An arginine lies among the mostly helical residues of this site on the target, a Death-on-curing family protein from Rhizobium. Facing it is a 90-residue minibinder. All structures and binding changes here come from computation, and none has been measured in the lab.

Target: MSKDPRWVTAEQVIALNEVIVQSTGEKHFVRDEASLDGALNRPLSYYQYEGVSEVHFLAAYLILAIGKAHAFEQGNKRTAWAAGRLFIHNNGYFLEISEGSQSFVATMVEHLMIDENTVDVLIAWLGDHIHAA

Starting binder: ERRRLSTEEAVKVARKLQRLYAKEFGPKSEADAARAFSKLVDDLIMLFDGEFDADDLSPVLDDDDDDDDDLVEALVAKIARLRERRFLNN

This is the structural model for those sequences.
């Protein structure tokens, strides 16, 4: 039994960036709202036209798309990660993250910005750590 | 009556959580900063996805005085219980 995904909204992603960057004294500023909107359509397009329905695939594509869009002045990678986690939770799962895994995740998201093929590693990692809630 | 927070309401609550966490953790090390970020993201997710009793929300949302840490701490406890219930139910 399949349900349409509960997508994250641009409003939610902007809110994630605001809280995240202000927690470190960084600047909250949306440089390119259209770029953010485009990024949010990427996983929707995979779902609608490529038949990608698994939550961890869509979450990984969302993280990649937001990070590459560079819609914010600061905090783009952290915001992308948080948005991917929010998407997972919106869809009835939770992500088990051990304390030891956080540096690996940060490194992996950094590599996504250099080499998009890293998305396959992120997909596999998410699949190993996602649980039905 | 239980309801979801609007995005604006979630940000307002999150900023109050940041103030509480700043008192608790402070910017003492990279490890402390990473823990604060992880906890903040966890709580933001629950604020966006969770349903809350209106009686729990109104005191926090209506209170423009950021000095009432007891109200914010009570809400933090409810966020933690929501997270734990999801884990235990699976």
């Amino acid at each position: 039994m399949s349900k349409d995904p509960r997508w994250v909204t641009a409003e939610q992603v902007i809110a994630l960036n605001e809280v995240i960057v202000q927690s470190t004294g960084e600047k909250h500023f949306v440089r390119d709202e259209a770029s953010l909107d485009g990024a949010l359509n990427r996983p929707l397009s995979y779902y609608q036209y490529e038949g990608v329905s698994e939550v961890h695939f869509l979450a990984a594509y969302l993280i990649l798309a937001i990070g590459k869009a560079h819609a914010f002045e600061q905090g783009n990678k952290r915001t992308a990660w948080a948005a991917g986690r929010l998407f997972i939770h919106n869809n009835g799962y939770f992500l088990e993250i051990s304390e030891g895994s956080q540096s690996f995740v940060a490194t992996m998201v950094e590599h996504l910005m250099i080499d998009e093929n890293t998305v396959d590693v992120l997909i596999a990692w998410l699949g190993d750590h996602i649980h039905a809630a | 009556e239980r309801r979801r927070l609007s995005t604006e309401e979630a940000v307002k609550v999150a900023r109050k959580l940041q103030r509480l966490y700043a008192k608790e953790f402070g910017p003492k090390s990279e490890a402390d900063a990473a823990r604060a970020f992880s906890k903040l993201v966890d709580d933001l997710i629950m604020l966006f996805d969770g349903e809350f009793d209106a009686d729990d929300l109104s005191p926090v949302l209506d209170d423009d005085d950021d000095d009432d840490d007891d109200l914010v701490e009570a809400l933090v406890a409810k966020i933690a219980r929501l997270r734990e219930r999801r884990f235990l139910n699976n």

Target residues, such as that arginine, target R85, are always marked as the target's; all others are the binder's. The binder meets the site with helices 1, 2 and 4 and nearby loops. Each mutant is built on the running best and compared with it, beginning with the starting design.

## Mutant 1: position 14

Where does A14L stand relative to the running best?

Result: Far behind in predicted binding. A14, in helix 1, rests against target V19. With leucine, the complex cannot be modelled reliably, which suggests too little room for a larger side chain.

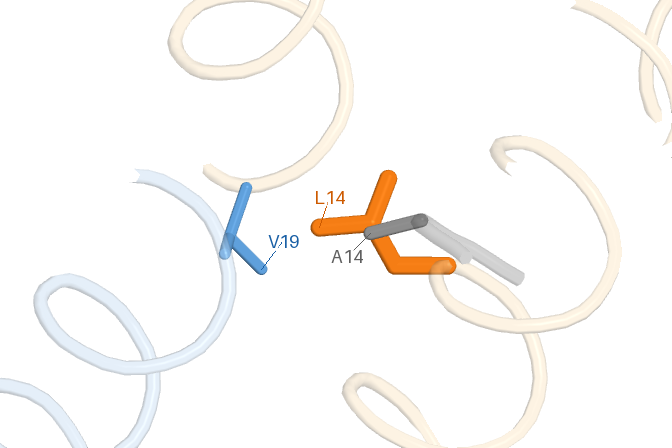
A14L beside target V19, with the old side chain gray, the new one orange and target residues blue. Here and below, any dashes link polar atoms that lie close in one sampled model; a bond that most other predictions lack is treated as absent in the text.

## Mutant 2: positions 34, 38 and 49

Is A34Q+S38D+D49S harmful or helpful to the complex?

Result: Neither; it is predicted to be roughly neutral. In helix 2, position 34 loses a marginal contact with target Q102, and position 38 its hydrogen bond to that residue. Loop position 49 trades a salt bridge with target R6 for contact with target H89. The starting design stays.

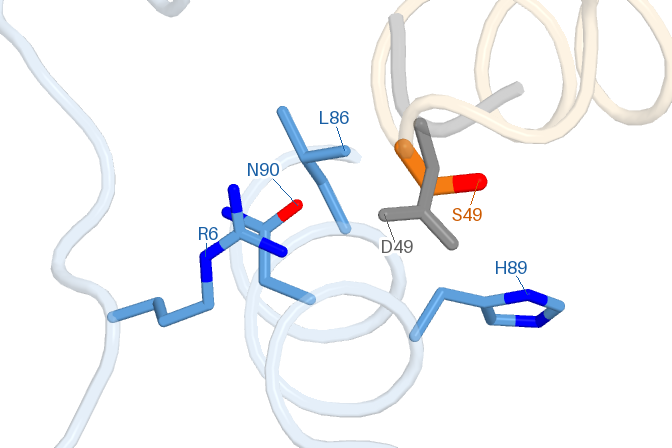
D49S with target R6, L86, H89 and N90.

## Mutant 3: position 7

How does binding shift, if at all, with T7D?

Result: Predicted binding hardly shifts. T7, in helix 1, touches target E11, whereas aspartate hydrogen-bonds to target Q12. Gains and losses elsewhere may cancel out, and threonine stays.

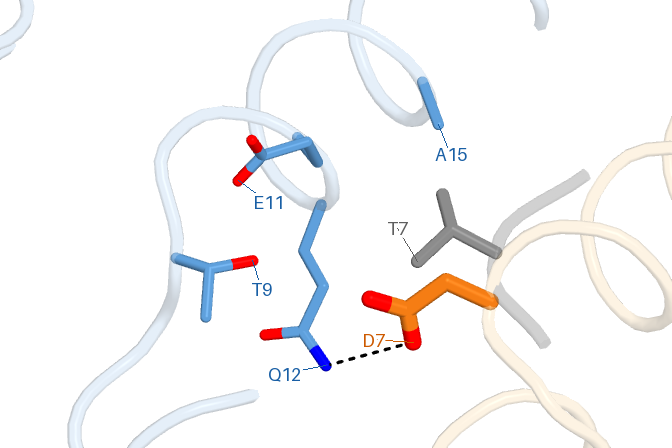
T7D near target E11, Q12 and A15.

## Mutant 4: position 41

With V41A, does the binder hold on any differently?

Result: Yes, it is expected to lose much of its hold. V41, in helix 2, fits against target A82 and R85. Alanine yields no dependable complex, probably because it leaves that space underfilled.

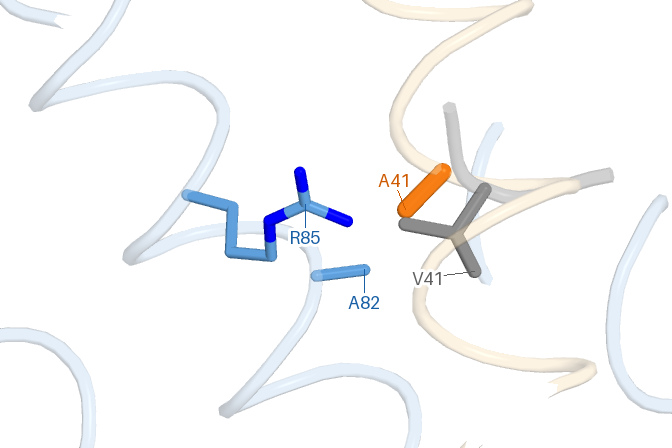
V41A facing target A82 and R85.

## Mutant 5: position 87

Where does F87Y stand against the running best?

Result: About level in predicted binding. Either ring at this helix 4 position lies against target F94, and the hydroxyl adds no contact. Phenylalanine stays.

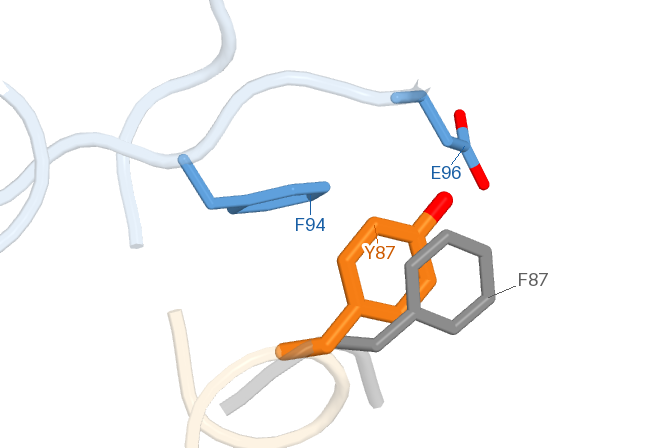
F87Y near target F94 and E96.

## Mutant 6: position 18

Does Q18A harm or help the complex?

Result: It is predicted to help, and becomes the running best. Q18, in helix 1, touches target V19 and S23 and hydrogen-bonds to the backbone of the former. Alanine keeps both contacts without the bond, while R15 loses its bond to target Q22. A small, helix-favoring residue may simply sit more comfortably here.

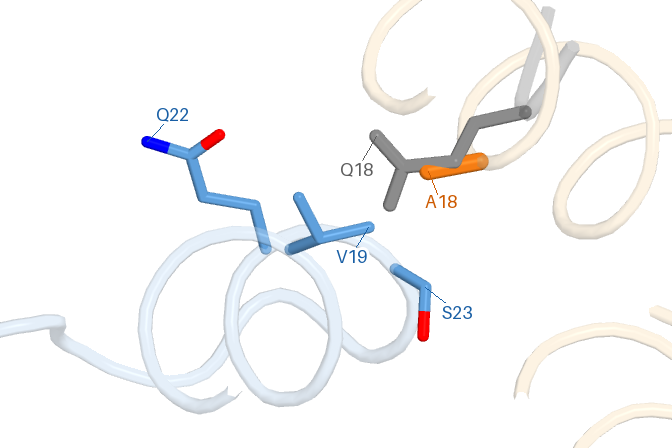
Q18A with target V19, Q22 and S23.

## Mutant 7: positions 15, 45 and 87

Which way, if any, does R15E+I45L+F87Y shift binding?

Result: Predicted binding shifts upward, and all three edits carry forward. In helix 2, L45 keeps isoleucine's contacts with target R85, L86 and H89 and adds a backbone hydrogen bond to that histidine, which Y87 also reaches. In helix 1, E15 replaces a salt bridge to target E18 with a like-charge pairing, normally unfavorable. No single edit can claim the gain.

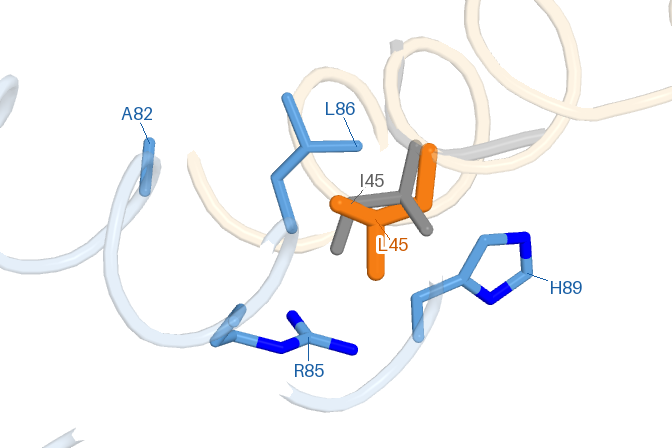
I45L among target A82, R85, L86 and H89.

## Mutant 8: position 49

Does D49G change the binder's hold?

Result: Yes, the modelled hold weakens. D49 now lies against target H89 and N90, which glycine only grazes. Removing the side chain probably costs contact and loosens the loop.

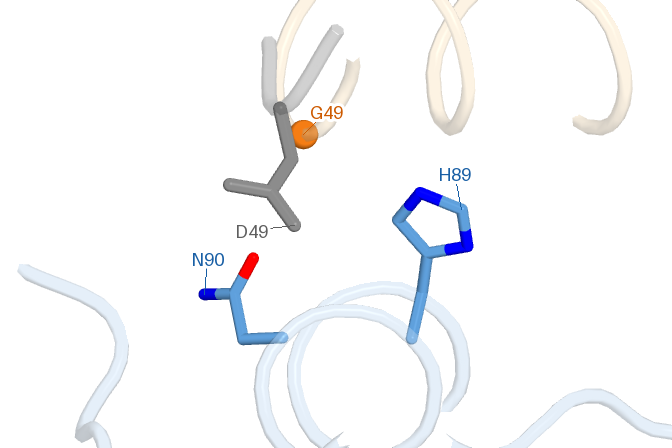
D49G beside target H89 and N90.

## Mutant 9: position 49

How does D49Q compare with the running best?

Result: It falls far behind in predicted binding. Aspartate's contacts with target H89 and N90 give way to an uncertain placement of the binder. Since serine was tolerated in an earlier combination, glutamine's length may matter more than its lack of charge.

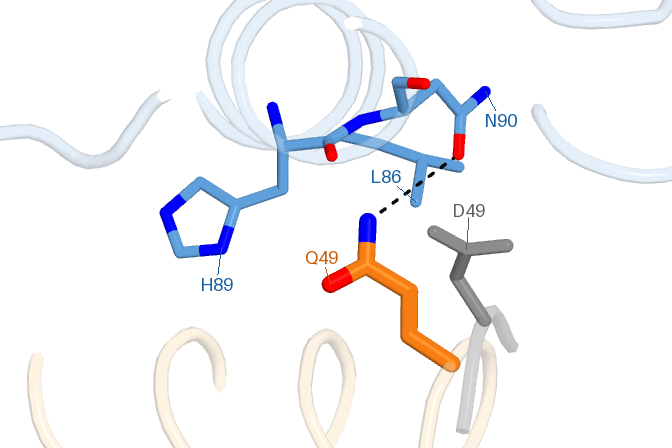
D49Q near target L86, H89 and N90.

## Mutant 10: position 45

Is L45N helpful or harmful?

Result: Very harmful, by prediction, with no trustworthy complex. Leucine nestles among target R85, L86 and H89, as isoleucine did. Asparagine is similar in size but polar, and likely a poor match for this largely nonpolar contact.

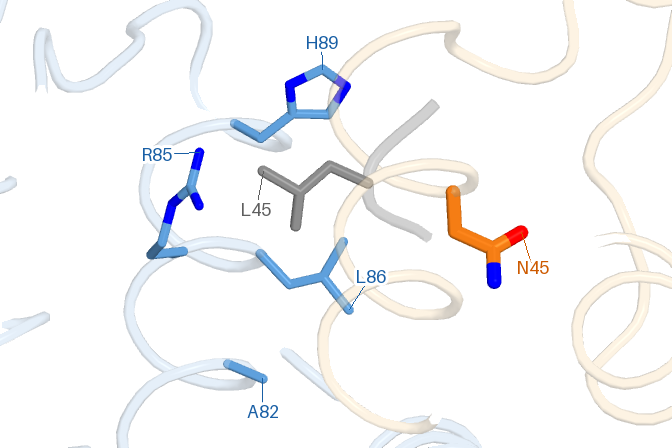
L45N laid onto the earlier design's pose, with target A82, R85, L86 and H89.

## Mutant 11: position 7

Does binding shift with T7H?

Result: Predicted binding drops sharply. Threonine touches target E11, but histidine leaves the binder's placement unresolved. Aspartate was tolerated earlier, so the ring's bulk is a plausible cause.

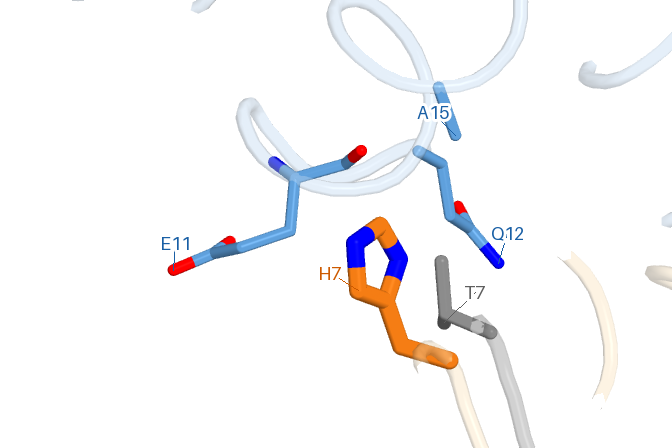
T7H near target E11, Q12 and A15.

## Mutant 12: positions 37, 42 and 45

With F37G+D42E+L45M, is the hold any different?

Result: Yes, it is computed to be far weaker, and no reliable complex emerges. The edits remove F37's ring from target I20, R78 and W81, lengthen the acid paired with target R85, and replace the leucine beside target L86. These helix 2 changes cannot be judged separately.

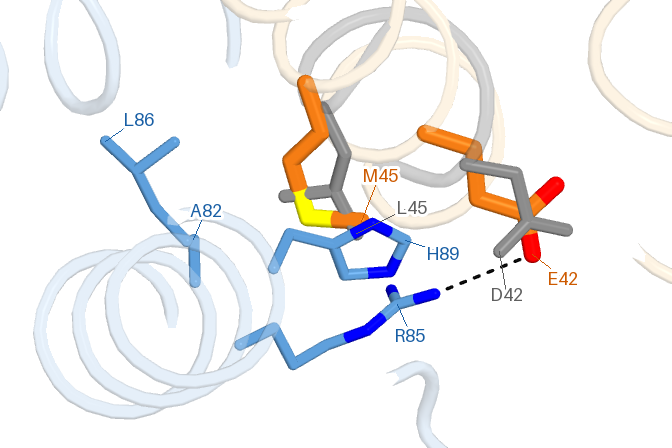
L45M and D42E with target A82, R85, L86 and H89.

## Mutant 13: positions 38, 41 and 87

Where does S38D+V41I+Y87F stand?

Result: Behind the running best in predicted binding. D38 keeps the hydrogen bond to target Q102, I41 adds target I20, and F87 adds target A133. However, F37 loses target W81, D49 loses target N90, and R86 loses its bond to the backbone of target H89. Those losses may outweigh the additions.

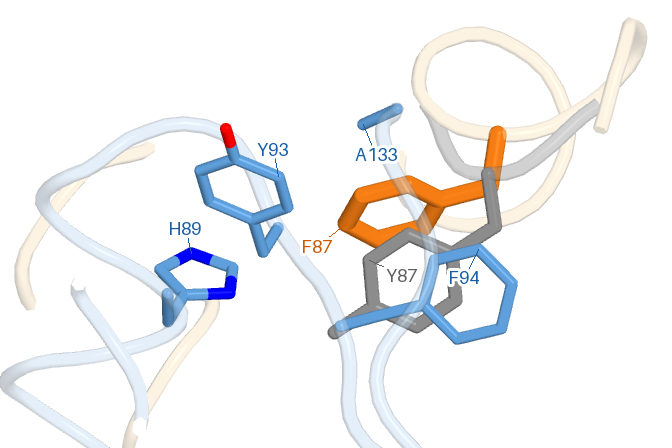
Y87F with target H89, Y93, F94 and A133.

## Mutant 14: position 42

Does D42W help or harm the complex?

Result: It is predicted to do great harm, leaving no credible bound arrangement. D42 forms a salt bridge with target R85. Tryptophan cannot supply that charge, and its bulk may also interfere.

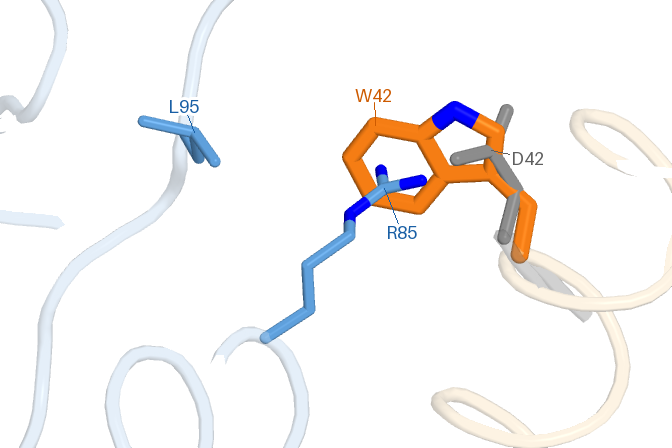
D42W near target R85 and L95.

## Mutant 15: positions 18, 41 and 86

How does binding respond to A18S+V41I+R86E?

Result: It shifts far downward in the prediction. S18 only brushes target S23, which alanine rested against. In helix 4, E86 keeps one hydrogen bond to target H89 but loses arginine's packing and backbone bond there. I41 again reaches target I20 while F37 loses target W81, hinting at crowding, though no edit is isolated.

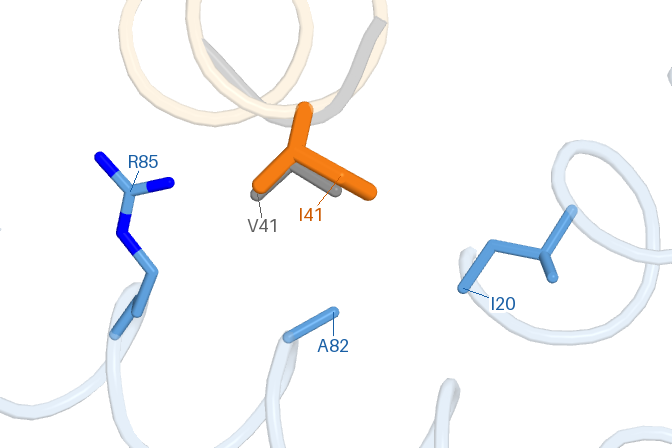
V41I among target I20, A82 and R85.

## Mutant 16: positions 11, 37 and 40

Does V11Y+F37D+L40I alter the hold?

Result: Yes, the predicted hold is much weaker, and the binder changes position. In helix 1, Y11 bonds to the backbone of target Q12 but loses valine's contacts with target E18 and V19. D37 gains a salt bridge with target R78 but gives up target I20 and W81. I40 still touches target V19, while L44 loses target L16 and V19. The new polar bonds apparently cannot replace the nonpolar contacts.

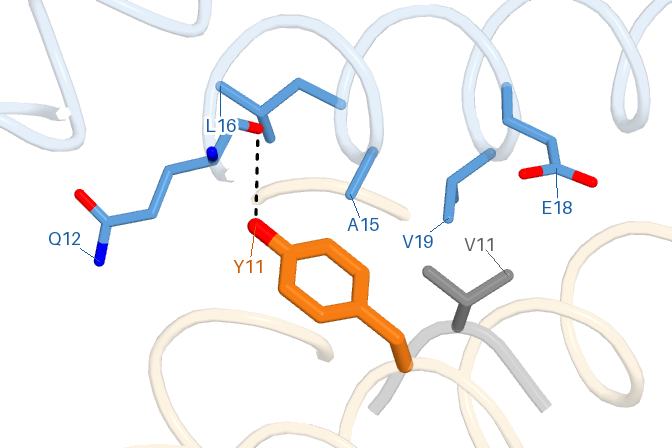
V11Y with target Q12, A15, L16, E18 and V19.

## Mutant 17: position 88

Where does L88Y stand relative to the running best?

Result: Ahead in predicted binding, so it carries forward. L88, in helix 4, has no consistent target contact, whereas tyrosine reaches target F94. This aromatic pairing seems to outweigh the contacts that L45's backbone and D49 lose with target H89.

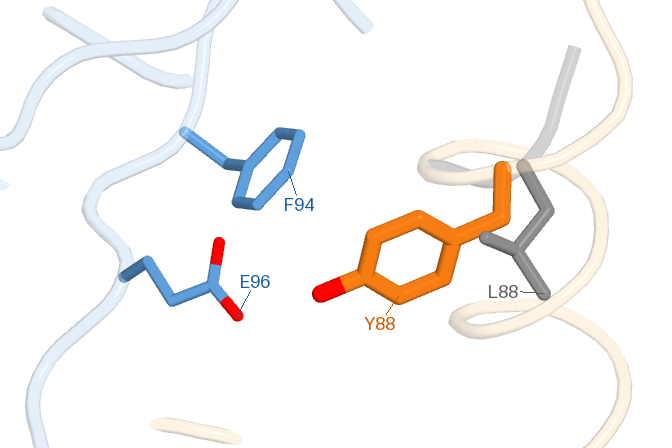
L88Y near target F94 and E96.

## Mutant 18: position 86

Is R86K harmful or helpful?

Result: Strongly harmful in the prediction. Lysine still touches and hydrogen-bonds to target H89 but loses the bond to its backbone. Y88 also loses target F94. As with glutamate earlier, arginine's branched, multiple-donor tip seems to be missed, and positive charge alone falls short.

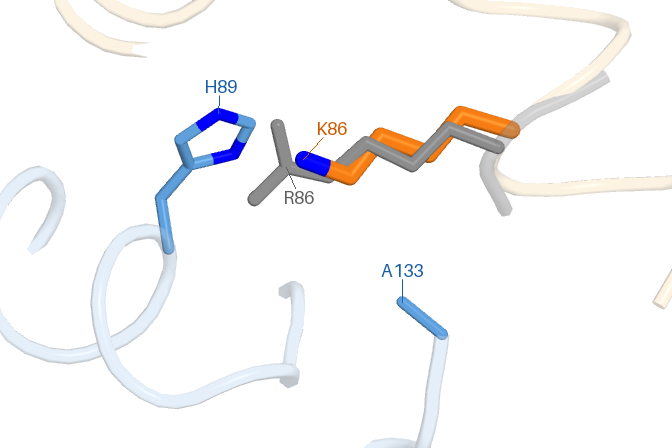
R86K with target H89 and A133.

## Mutant 19: position 42

How does binding shift, if at all, with D42N?

Result: Predicted binding falls steeply, and the complex becomes uncertain. Asparagine has nearly aspartate's shape but cannot form its salt bridge with target R85. Together with tryptophan's result, this points to a need for negative charge.

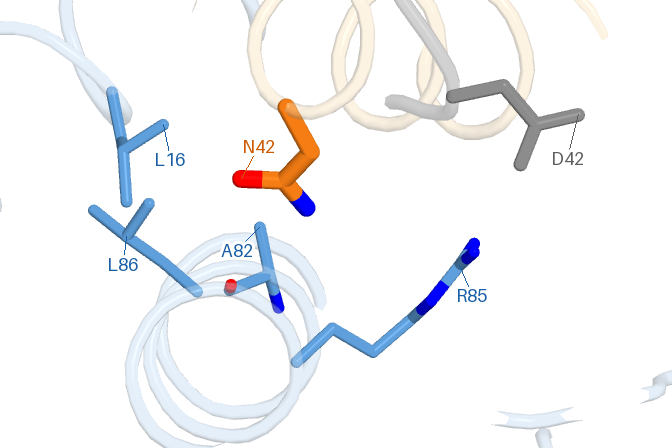
D42N laid onto the earlier design's pose, with target L16, A82, R85 and L86.

## What the target wants

The overall best is mutant 17, carrying R15E+Q18A+I45L+F87Y+L88Y. Its interface is modelled with confidence, and it is predicted to bind far better than the start.

Final binder: ERRRLSTEEAVKVAEKLARLYAKEFGPKSEADAARAFSKLVDDLLMLFDGEFDADDLSPVLDDDDDDDDDLVEALVAKIARLRERRYYNN

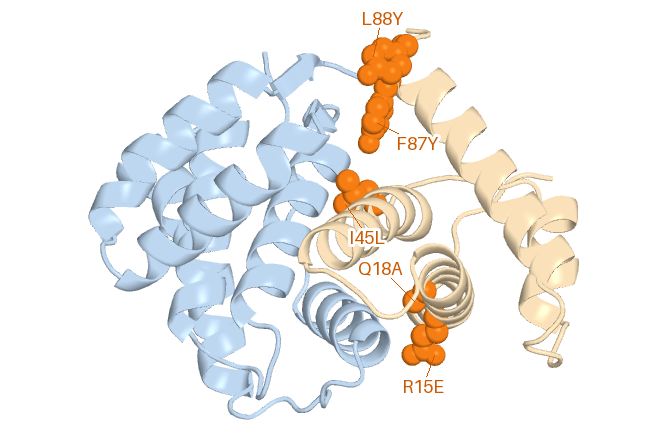
The final complex, with the target pale blue, the binder pale orange and side chains that differ from the start as orange spheres.

The predictions favor a closely fitted nonpolar core. V41 and L45 cover target A82, R85, L86 and H89, while F37 meets target I20, R78 and W81. V11, L40, L44 and F48 cover the patch around target A15, L16 and V19, although these four and F37 were never changed alone. Alanine suits positions 14 and 18, beside target V19 and S23.

Around that core, the predictions favor aspartate at 42 for target R85, arginine at 86 for target H89, and aromatic rings at 87 and 88 for target F94. Short polar side chains suit 7 and 49, with D49 reaching target R6 and N90 in the final model.

They argue against bulk at 7 or 14, shrinking 41, a polar residue at 45, and glycine or glutamine at 49. Even close substitutes, asparagine at 42 and lysine at 86, are predicted to cost a great deal.